The target was the putative HTH-type transcriptional regulator AnsR from Brochothrix, possibly a single domain of it.

Target sequence: MEILKSLRQTTKLRQVDIANALGIARTTYAMYETGQRTPDKDMLMKLASFFEVSVDYLIGYESTPIEMSHLAENDLLDWYRLLPEADPADLQKLKKIWDIIKED

Starting nanobody, numbered sequentially: QVQLVESGGGLVQAGGSLRLSCAASGSISSFDGMGWYRQAPGKQREVVATSWSDGTIGYADSVKGRFTISRDNDKNTVDLQMNNLKPEDTADYYCRAFSYASYSLAETYWGQGTQVTVSS

Here is the predicted structure of the unmutated complex.
């Protein structure tokens, strides 16, 4: 997973530092970075919480910006992600409704 | 929101021992893990020890065999027993909780820190 290398470089940690924190061998962690070994579900959760990112971000799903966290907490994120693909005429209608609601 | 409070820091002579404690306002069993970090003056923060909810424990190479991380579910604390202390262990020590907080977002909680000074 190339994303792990980028996250490690941002934190300026060595591979051994992360491996020690996770209770695994440095070579096992190195294989996660290169893709020679795939983390299981429990390891993905540890990696996500260790690096302060979502599991979706680690597995290559499009990142959810922090400013969108309220959408996720209210089950609106899936709906929001459909909007770029929606018919522009429908989006115009939604905007008009939104503008009316906001003025109240 | 979870609050973490560290205690047990202080001044100790080389070869001595200290026990740090991290009290949480929420149940520690609800986190993916808990950990101790440290930061010496002019250095980057480093991971010292971790205790994961699946029973996995991790230690930095520099502290293996000298430090022990443990959980106390009755007191709702995560403790770091530090033995055979050395001057290079001098740092601010921070408690961290690892949380998978919701949906696709991760949360992390930090304590305010406790100072450990090891004199030669």
């Amino acid at each position: 997973m190339e994303i792990l290398k980028s996250l490690r470089q941002t934190t300026k940690l060595r591979q051994v530092d992360i491996a020690n924190a996770l209770g695994i061998a440095r070579t096992t962690y190195a294989m996660y970075e290169t893709g020679q070994r795939t983390p299981d579900k429990d390891m993905l959760m540890k990696l996500a919480s260790f690096f302060e990112v979502s599991v979706d971000y680690l597995i290559g799903y499009e990142s959810t910006p922090i400013e969108m966290s309220h959408l996720a907490e209210n089950d609106l994120l899936d709906w929001y992600r459909l909007l770029p693909e929606a018919d522009p005429a429908d989006l115009q209608k939604l905007k008009k409704i939104w503008d009316i609601i906001k003025e109240d | 929101q979870v609050q973490l409070v560290e205690s047990g820091g202080g001044l100790v002579q080389a070869g001595g021992s200290l026990r740090l404690s991290c009290a949480a306002s929420g149940s520690i069993s609800s986190f993916d893990g808990m950990g101790w970090y440290r930061q010496a003056p002019g250095k980057q923060r480093e991971v010292v020890a971790t205790s994961w909810s699946d029973g996995t424990i991790g230690y930095a190479d520099s502290v293996k065999g000298r430090f022990t991380i443990s959980r106390d579910n009755d007191k709702n604390t995560v403790d770091l027993q530090m033995n055979n202390l050395k001057p290079e262990d001098t740092a601010d020590y921070y408690c961290r909780a690892f949380s998978y907080a919701s949906y696709s977002l991760a949360e992390t909680y930090w304590g305010q820190g406790t100072q450990v000074t090891v004199s030669s």

All structures and binding outcomes here are computational predictions, and none has been measured experimentally.

The first mutant combined S99T and A106G in the binder's CDR3, where S99 grazed target S49 and A106 had no lasting partner. It ranked worse than the starting design. No reliable binding pose emerged, and those sparse original contacts did not explain why.

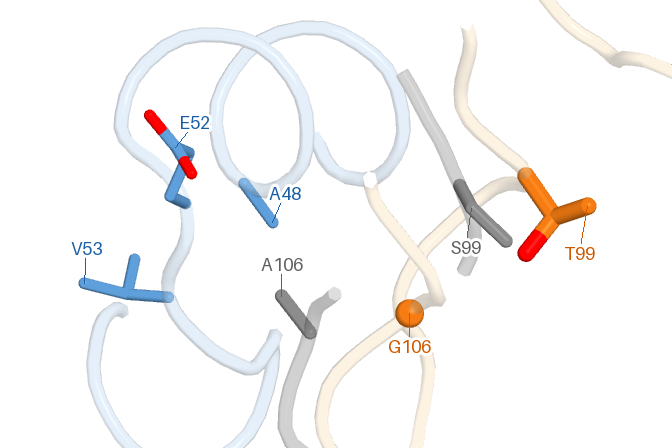
S99T and A106G near target A48, E52 and V53, with old side chains gray, new ones orange and target residues blue. The close-ups each come from a single predicted structure, whose polar contacts are dashed; the text follows the consensus of the predictions, so the two can differ.

Next came T50N and Y59W in CDR2, with F98Y and Y103L in CDR3. T50 had rested against target A21 and hydrogen-bonded to its backbone, Y59 had brushed N20, F98 had covered S49 and F50, and Y103 had been free. Predicted affinity decreased. W59 gained backbone bonding to target N20, but N50 kept only its hydrogen bond and Y98 lost target F50. Reduced nonpolar contact may have outweighed the gain.

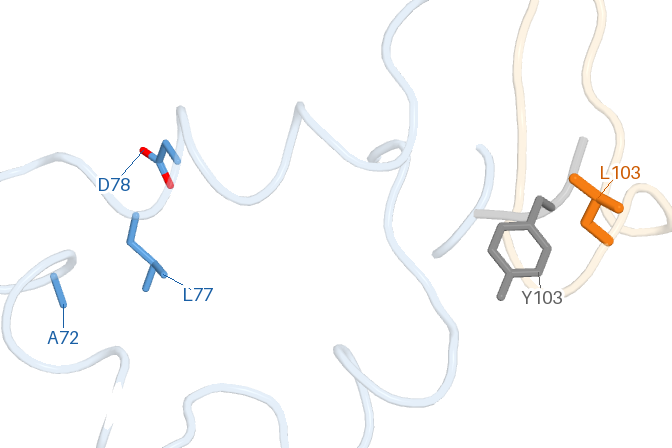
Y103L with target A72, L77 and D78.

T56D, Y59L, Y103G and T108R were tried together. Besides two tyrosines with little or no target contact, they replaced CDR2's T56, which touched target G23 and hydrogen-bonded to K46, and CDR3's T108, which hydrogen-bonded to target E52. The mutant ranked far worse and could not be placed with confidence. Arginine might complement E52 in charge, but was perhaps too long here.

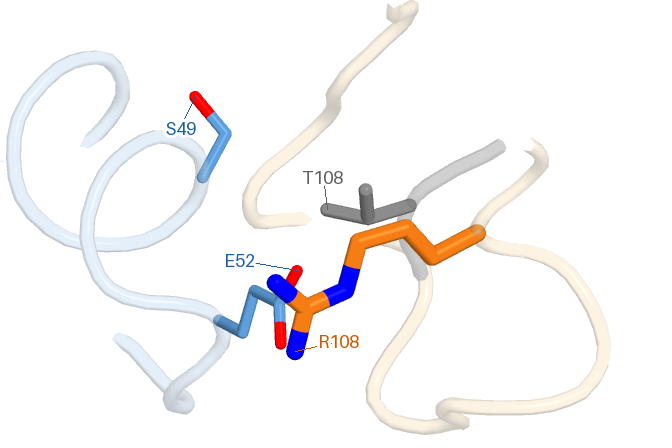
T108R overlaid on the earlier pose, near target S49 and E52.

Another mutant carried W52H, S99L, A106Y and T108N. In CDR2, W52 had lain against target L22 and K46 while hydrogen-bonding to the A21 backbone; of the other three, only T108 had a firm partner, target E52. This was predicted to diminish binding sharply. The pose became uncertain, possibly because histidine offered much less surface than tryptophan.

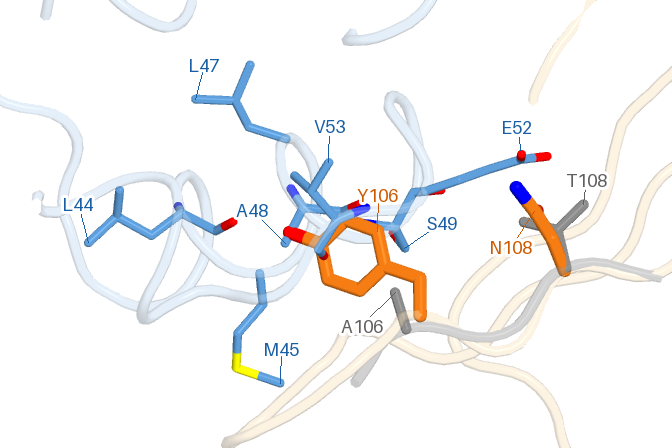
A106Y and T108N overlaid on the earlier pose, near target A48, S49 and E52.

W52V and T108Y changed the same residues that held target A21, L22 and K46 on one side and E52 on the other. Predicted affinity fell steeply, with no dependable pose. Valine lacked tryptophan's ring and hydrogen-bond donor, though the bulky tyrosine could also have been responsible.

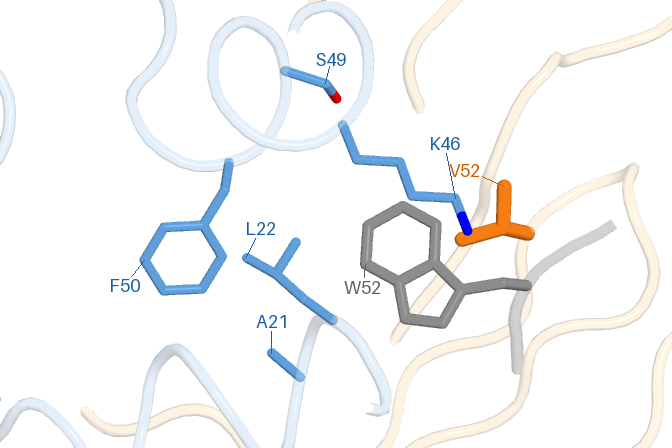
W52V with target A21, L22 and K46.

Y59A, F98M, Y103D and L105F followed. F98 had covered target S49 and F50, Y59 had skimmed N20, and the other two had no steady partners. The modelled interaction got weaker. A59 bonded to target N20 through its backbone and binder Y100 gained contacts, but M98 lost F50, while binder T50 and D61 let go of A21 and N20. A flexible methionine may have filled the space less well than a flat ring.

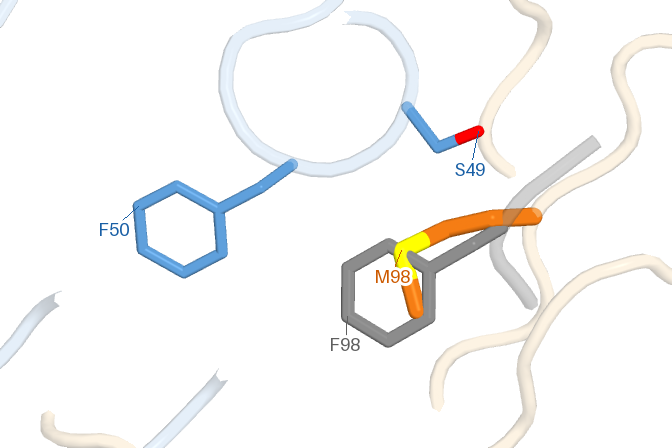
F98M with target S49 and F50.

W52I and T108H again replaced the tryptophan beside target L22 and K46 and the threonine bonded to E52. The pair ranked much worse, leaving no trustworthy pose. Hydrophobicity alone seemed insufficient at binder position 52, although histidine's contribution could not be separated.

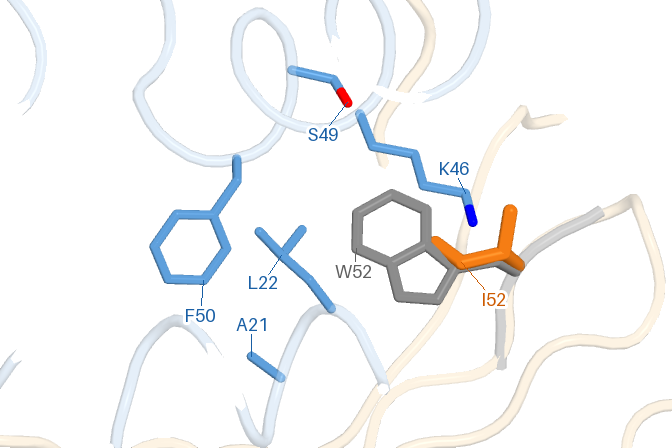
W52I overlaid on the earlier pose, near target A21, L22 and K46.

D32Y in CDR1 came with S99T and S104G in CDR3. The old residues had only grazed the target: D32 at M45 and S49, S99 at S49, and S104 at S54. Predicted affinity was essentially unchanged, so the starting design remained the running best. Y32 settled against target M45 and K46 and hydrogen-bonded to the D42 backbone, while T99's backbone bonded to S49. Why these additions brought no benefit was unclear.

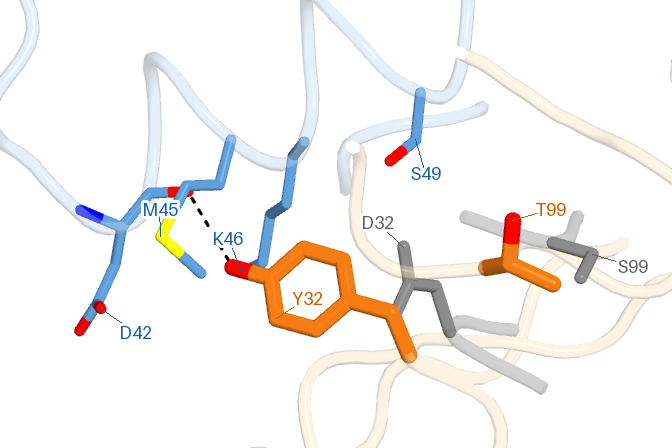
D32Y and S99T with target D42, M45, K46 and S49.

D32S and W52F altered the light contact with target M45 and S49 and the tryptophan's hold on A21, L22 and K46. The modelled interaction became far weaker, and its geometry was unresolved. Phenylalanine is aromatic but smaller and cannot donate a side-chain hydrogen bond, so tryptophan's size and ring NH may both have mattered.

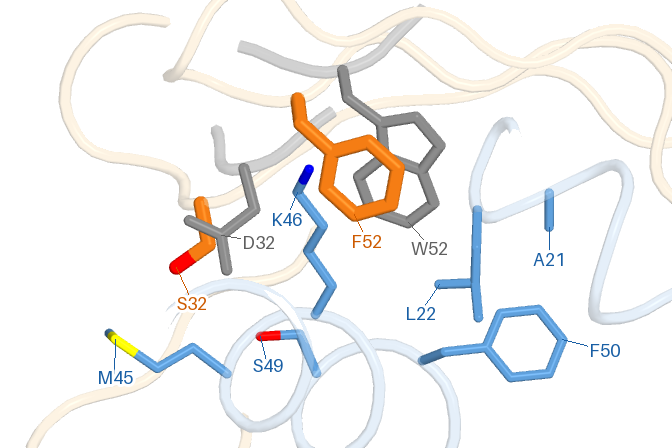
W52F and D32S with target A21, L22, M45 and K46.

I57L and T108S changed a CDR2 residue at the edge of target G23 and the threonine bonded to E52. Predicted affinity increased, and both replacements entered the running best. L57 remained peripheral, whereas S108 held target E52 through both side chain and backbone. Binder Y59 gained a backbone bond to N20, and Y100 reached A48 and S54. Dropping a methyl while keeping the hydroxyl plausibly allowed a closer fit, though neither replacement was tested alone.

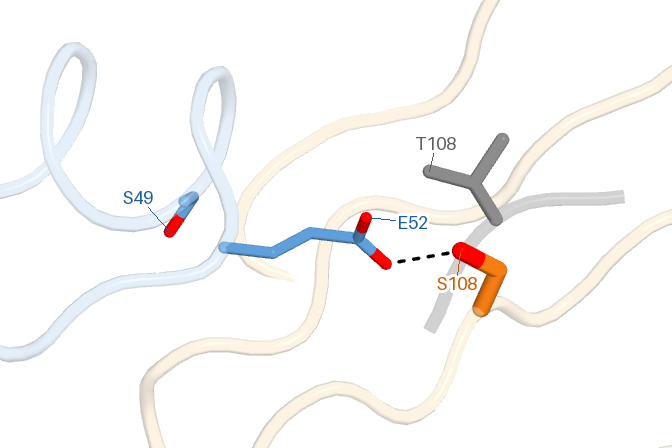
T108S with target S49 and E52.

On that background came F98I, Y100F and S104G. F98 had contacted target S49 and F50, Y100 had spread across M45, A48, S54 and V55, and S104 had been unengaged. The mutant ranked far worse. I98 lost target F50, F100 had no stable contact, and binder T50 released A21. Losing the ring at 98 may have unsettled the neighbouring loop.

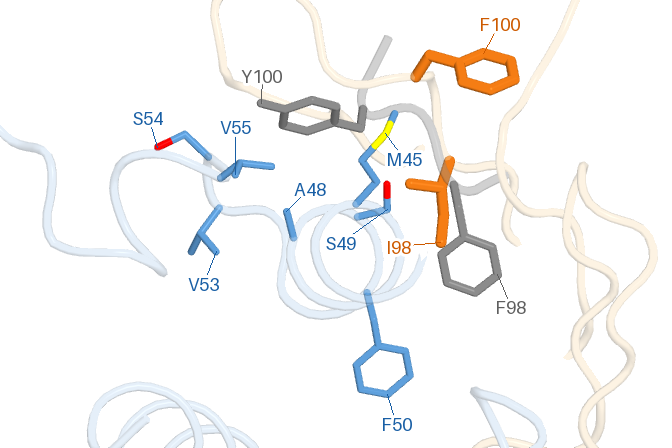
Y100F and F98I with target M45, A48, S49 and F50.

G58K and Y103N replaced a CDR2 glycine close to target N20, A21 and G23, and a tyrosine that now leaned on target R81. They were predicted to diminish binding greatly. No convincing pose was found, perhaps because there was little room for a side chain at 58.

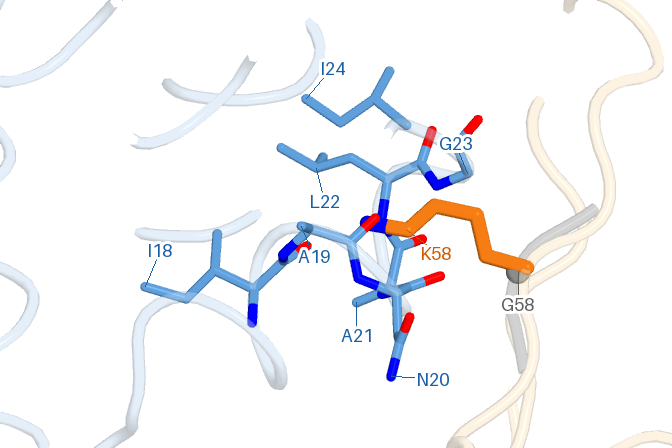
G58K overlaid on the earlier pose, near target N20, A21 and G23.

Y59V, Y103H and S108D changed the residues contacting target N20, R81 and E52, respectively. Predicted affinity decreased. V59 kept the backbone bond, which needs no particular side chain, but H103 and D108 lost their partners. Aspartate was probably repelled by the acidic E52.

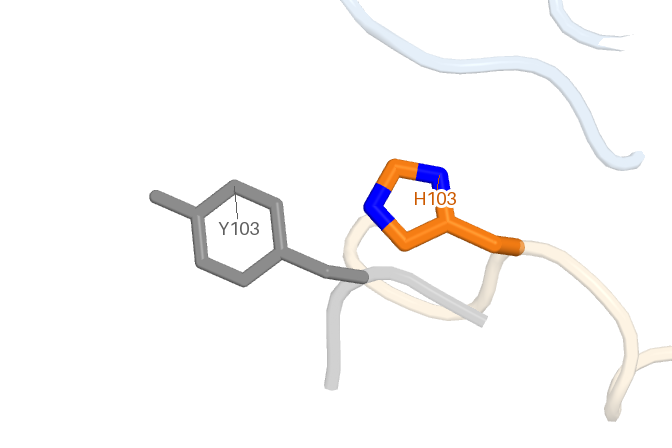
Y103H, with the old binder overlaid on the new pose and no target residue near enough to draw.

R96W, S102K, S104Y and E107N all fell in CDR3. R96 had formed a salt bridge with target E52 and hydrogen bonds to the S49 and F50 backbone; S102 and E107 had brushed R81 and E52, and S104 had been free. The mutant ranked far worse and lacked a credible pose. Tryptophan was unlikely to reproduce arginine's polar network, and K102 may have been repelled by target R81.

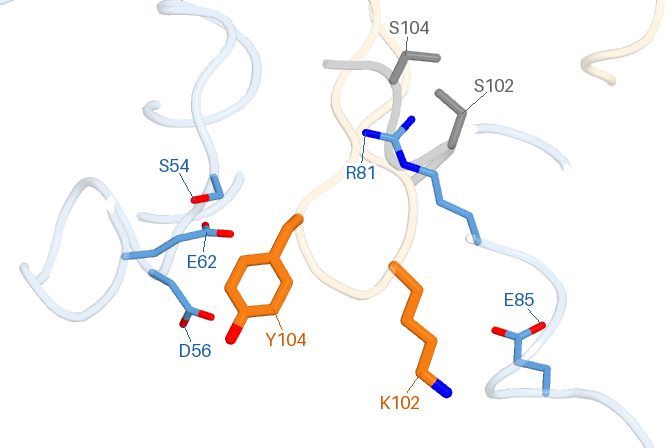
S104Y and S102K overlaid on the earlier pose, near target S54, D56 and R81.

G58E, S99D and Y100F replaced the glycine beside target N20 and A21, the serine near S49, and the tyrosine across M45, A48, S54 and V55. The modelled interaction got much weaker, with no settled pose. Both charges had now fared badly at 58, suggesting crowding, though other replacements accompanied each.

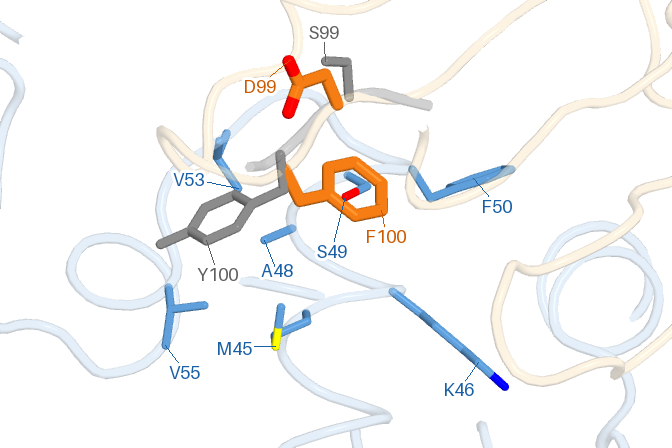
Y100F and S99D overlaid on the earlier pose, near target M45, A48 and S49.

D32L, A106G and E107I came next. D32 was by then hydrogen-bonded to target S49, while A106 and E107 only skirted E52. The combination was predicted to boost binding and became the running best. The pose shifted: L32 lay against target M45 and K46, and G106 made a backbone bond with V53, although binder R96 lost its salt bridge. Leucine likely suited those long aliphatic side chains, and removing E107 may have eased repulsion from E52.

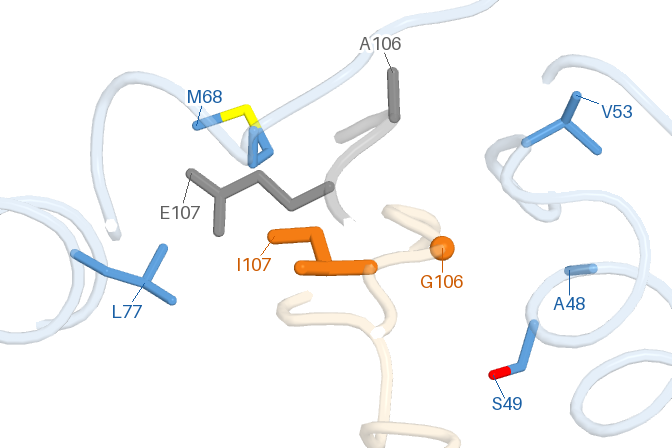
A106G and E107I near target A48, S49 and V53, with the old binder overlaid on the new pose.

Y100F, A101D, S102F and S104G then reworked CDR3. Y100 had been touching target M45, S104's backbone had bonded to S54, and A101 and S102 had no regular partners. The modelled interaction got stronger, and all four joined the running best. F100 covered target M45, A48 and S49, D101 formed a salt bridge with R81, and F102 met P84. Binder Y103 and L105 also reached Y80 and V53. This broader contact probably outweighed the lost S54 bonds. Y100F had appeared in poorly ranked mutants too, so its value may have depended on context.

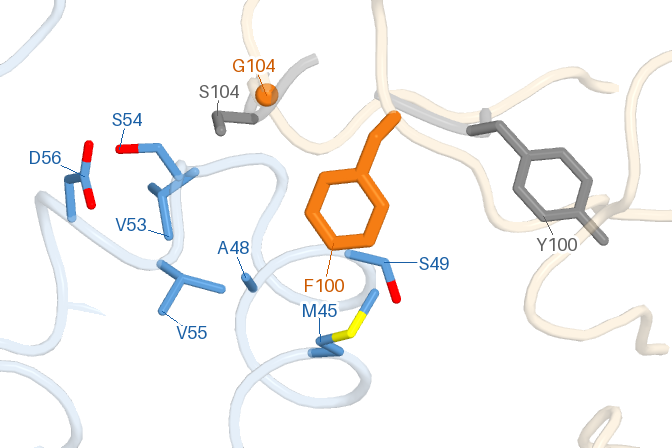
Y100F and S104G with target M45, A48, S49 and S54.

F100L, L105Y, G106D and I107V changed residues that covered target M45, A48 and S49, leaned on V53, bonded to the V53 backbone, and grazed E52, respectively. The mutant ranked about the same and was not kept. L100 preserved the contacts, Y105 reached target S54, E62, I66 and M68, and V107 met R81. D106 hydrogen-bonded to S49 but lost the V53 bond and put a negative charge beside E52, so gains and costs may have cancelled.

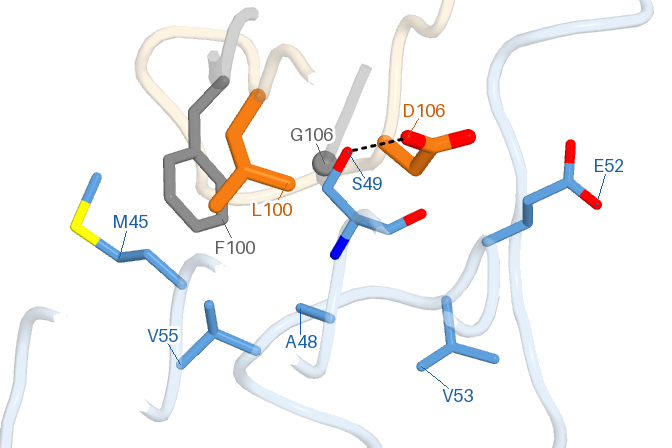
G106D and F100L with target M45, A48, S49 and E52.

The best design overall carried D32L, I57L, Y100F, A101D, S102F, S104G, A106G, E107I and T108S. It ranked far better than the start, with a confidently predicted interface.

Final sequence: QVQLVESGGGLVQAGGSLRLSCAASGSISSFLGMGWYRQAPGKQREVVATSWSDGTLGYADSVKGRFTISRDNDKNTVDLQMNNLKPEDTADYYCRAFSFDFYGLGISYWGQGTQVTVSS

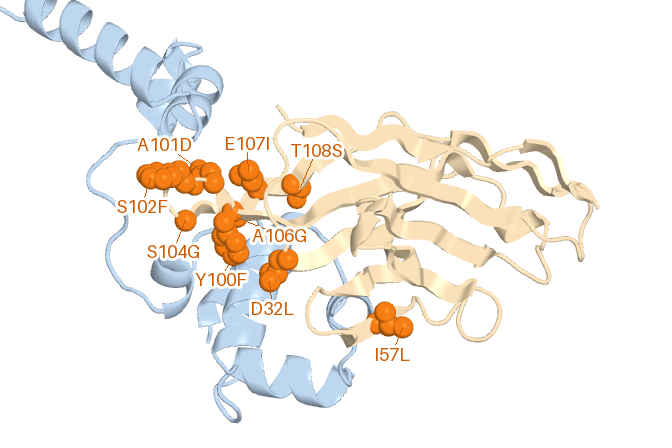
The final complex, with the target pale blue, the binder pale orange and changed side chains as orange spheres.

For this target, the predictions favored keeping binder W52 against A21, L22 and K46, F98 over S49 and F50, and R96 bonded to the F50 backbone. Binder T50, Y59 and D61 supplied hydrogen bonds to target A21 and N20, while D54 and T56 held K46. Hydrophobic side chains at binder 32 and 100 suited the surface around target M45, and an acid at 101 with aromatics at 102 and 103 matched R81, P84 and Y80. Small residues at binder 106 and 108 accompanied backbone bonds to target V53 and E52.

Although replacements were always tested in groups, the predictions argued against replacing W52 or F98, adding a long side chain at 58, putting bulk at 108, or placing acids close to target E52.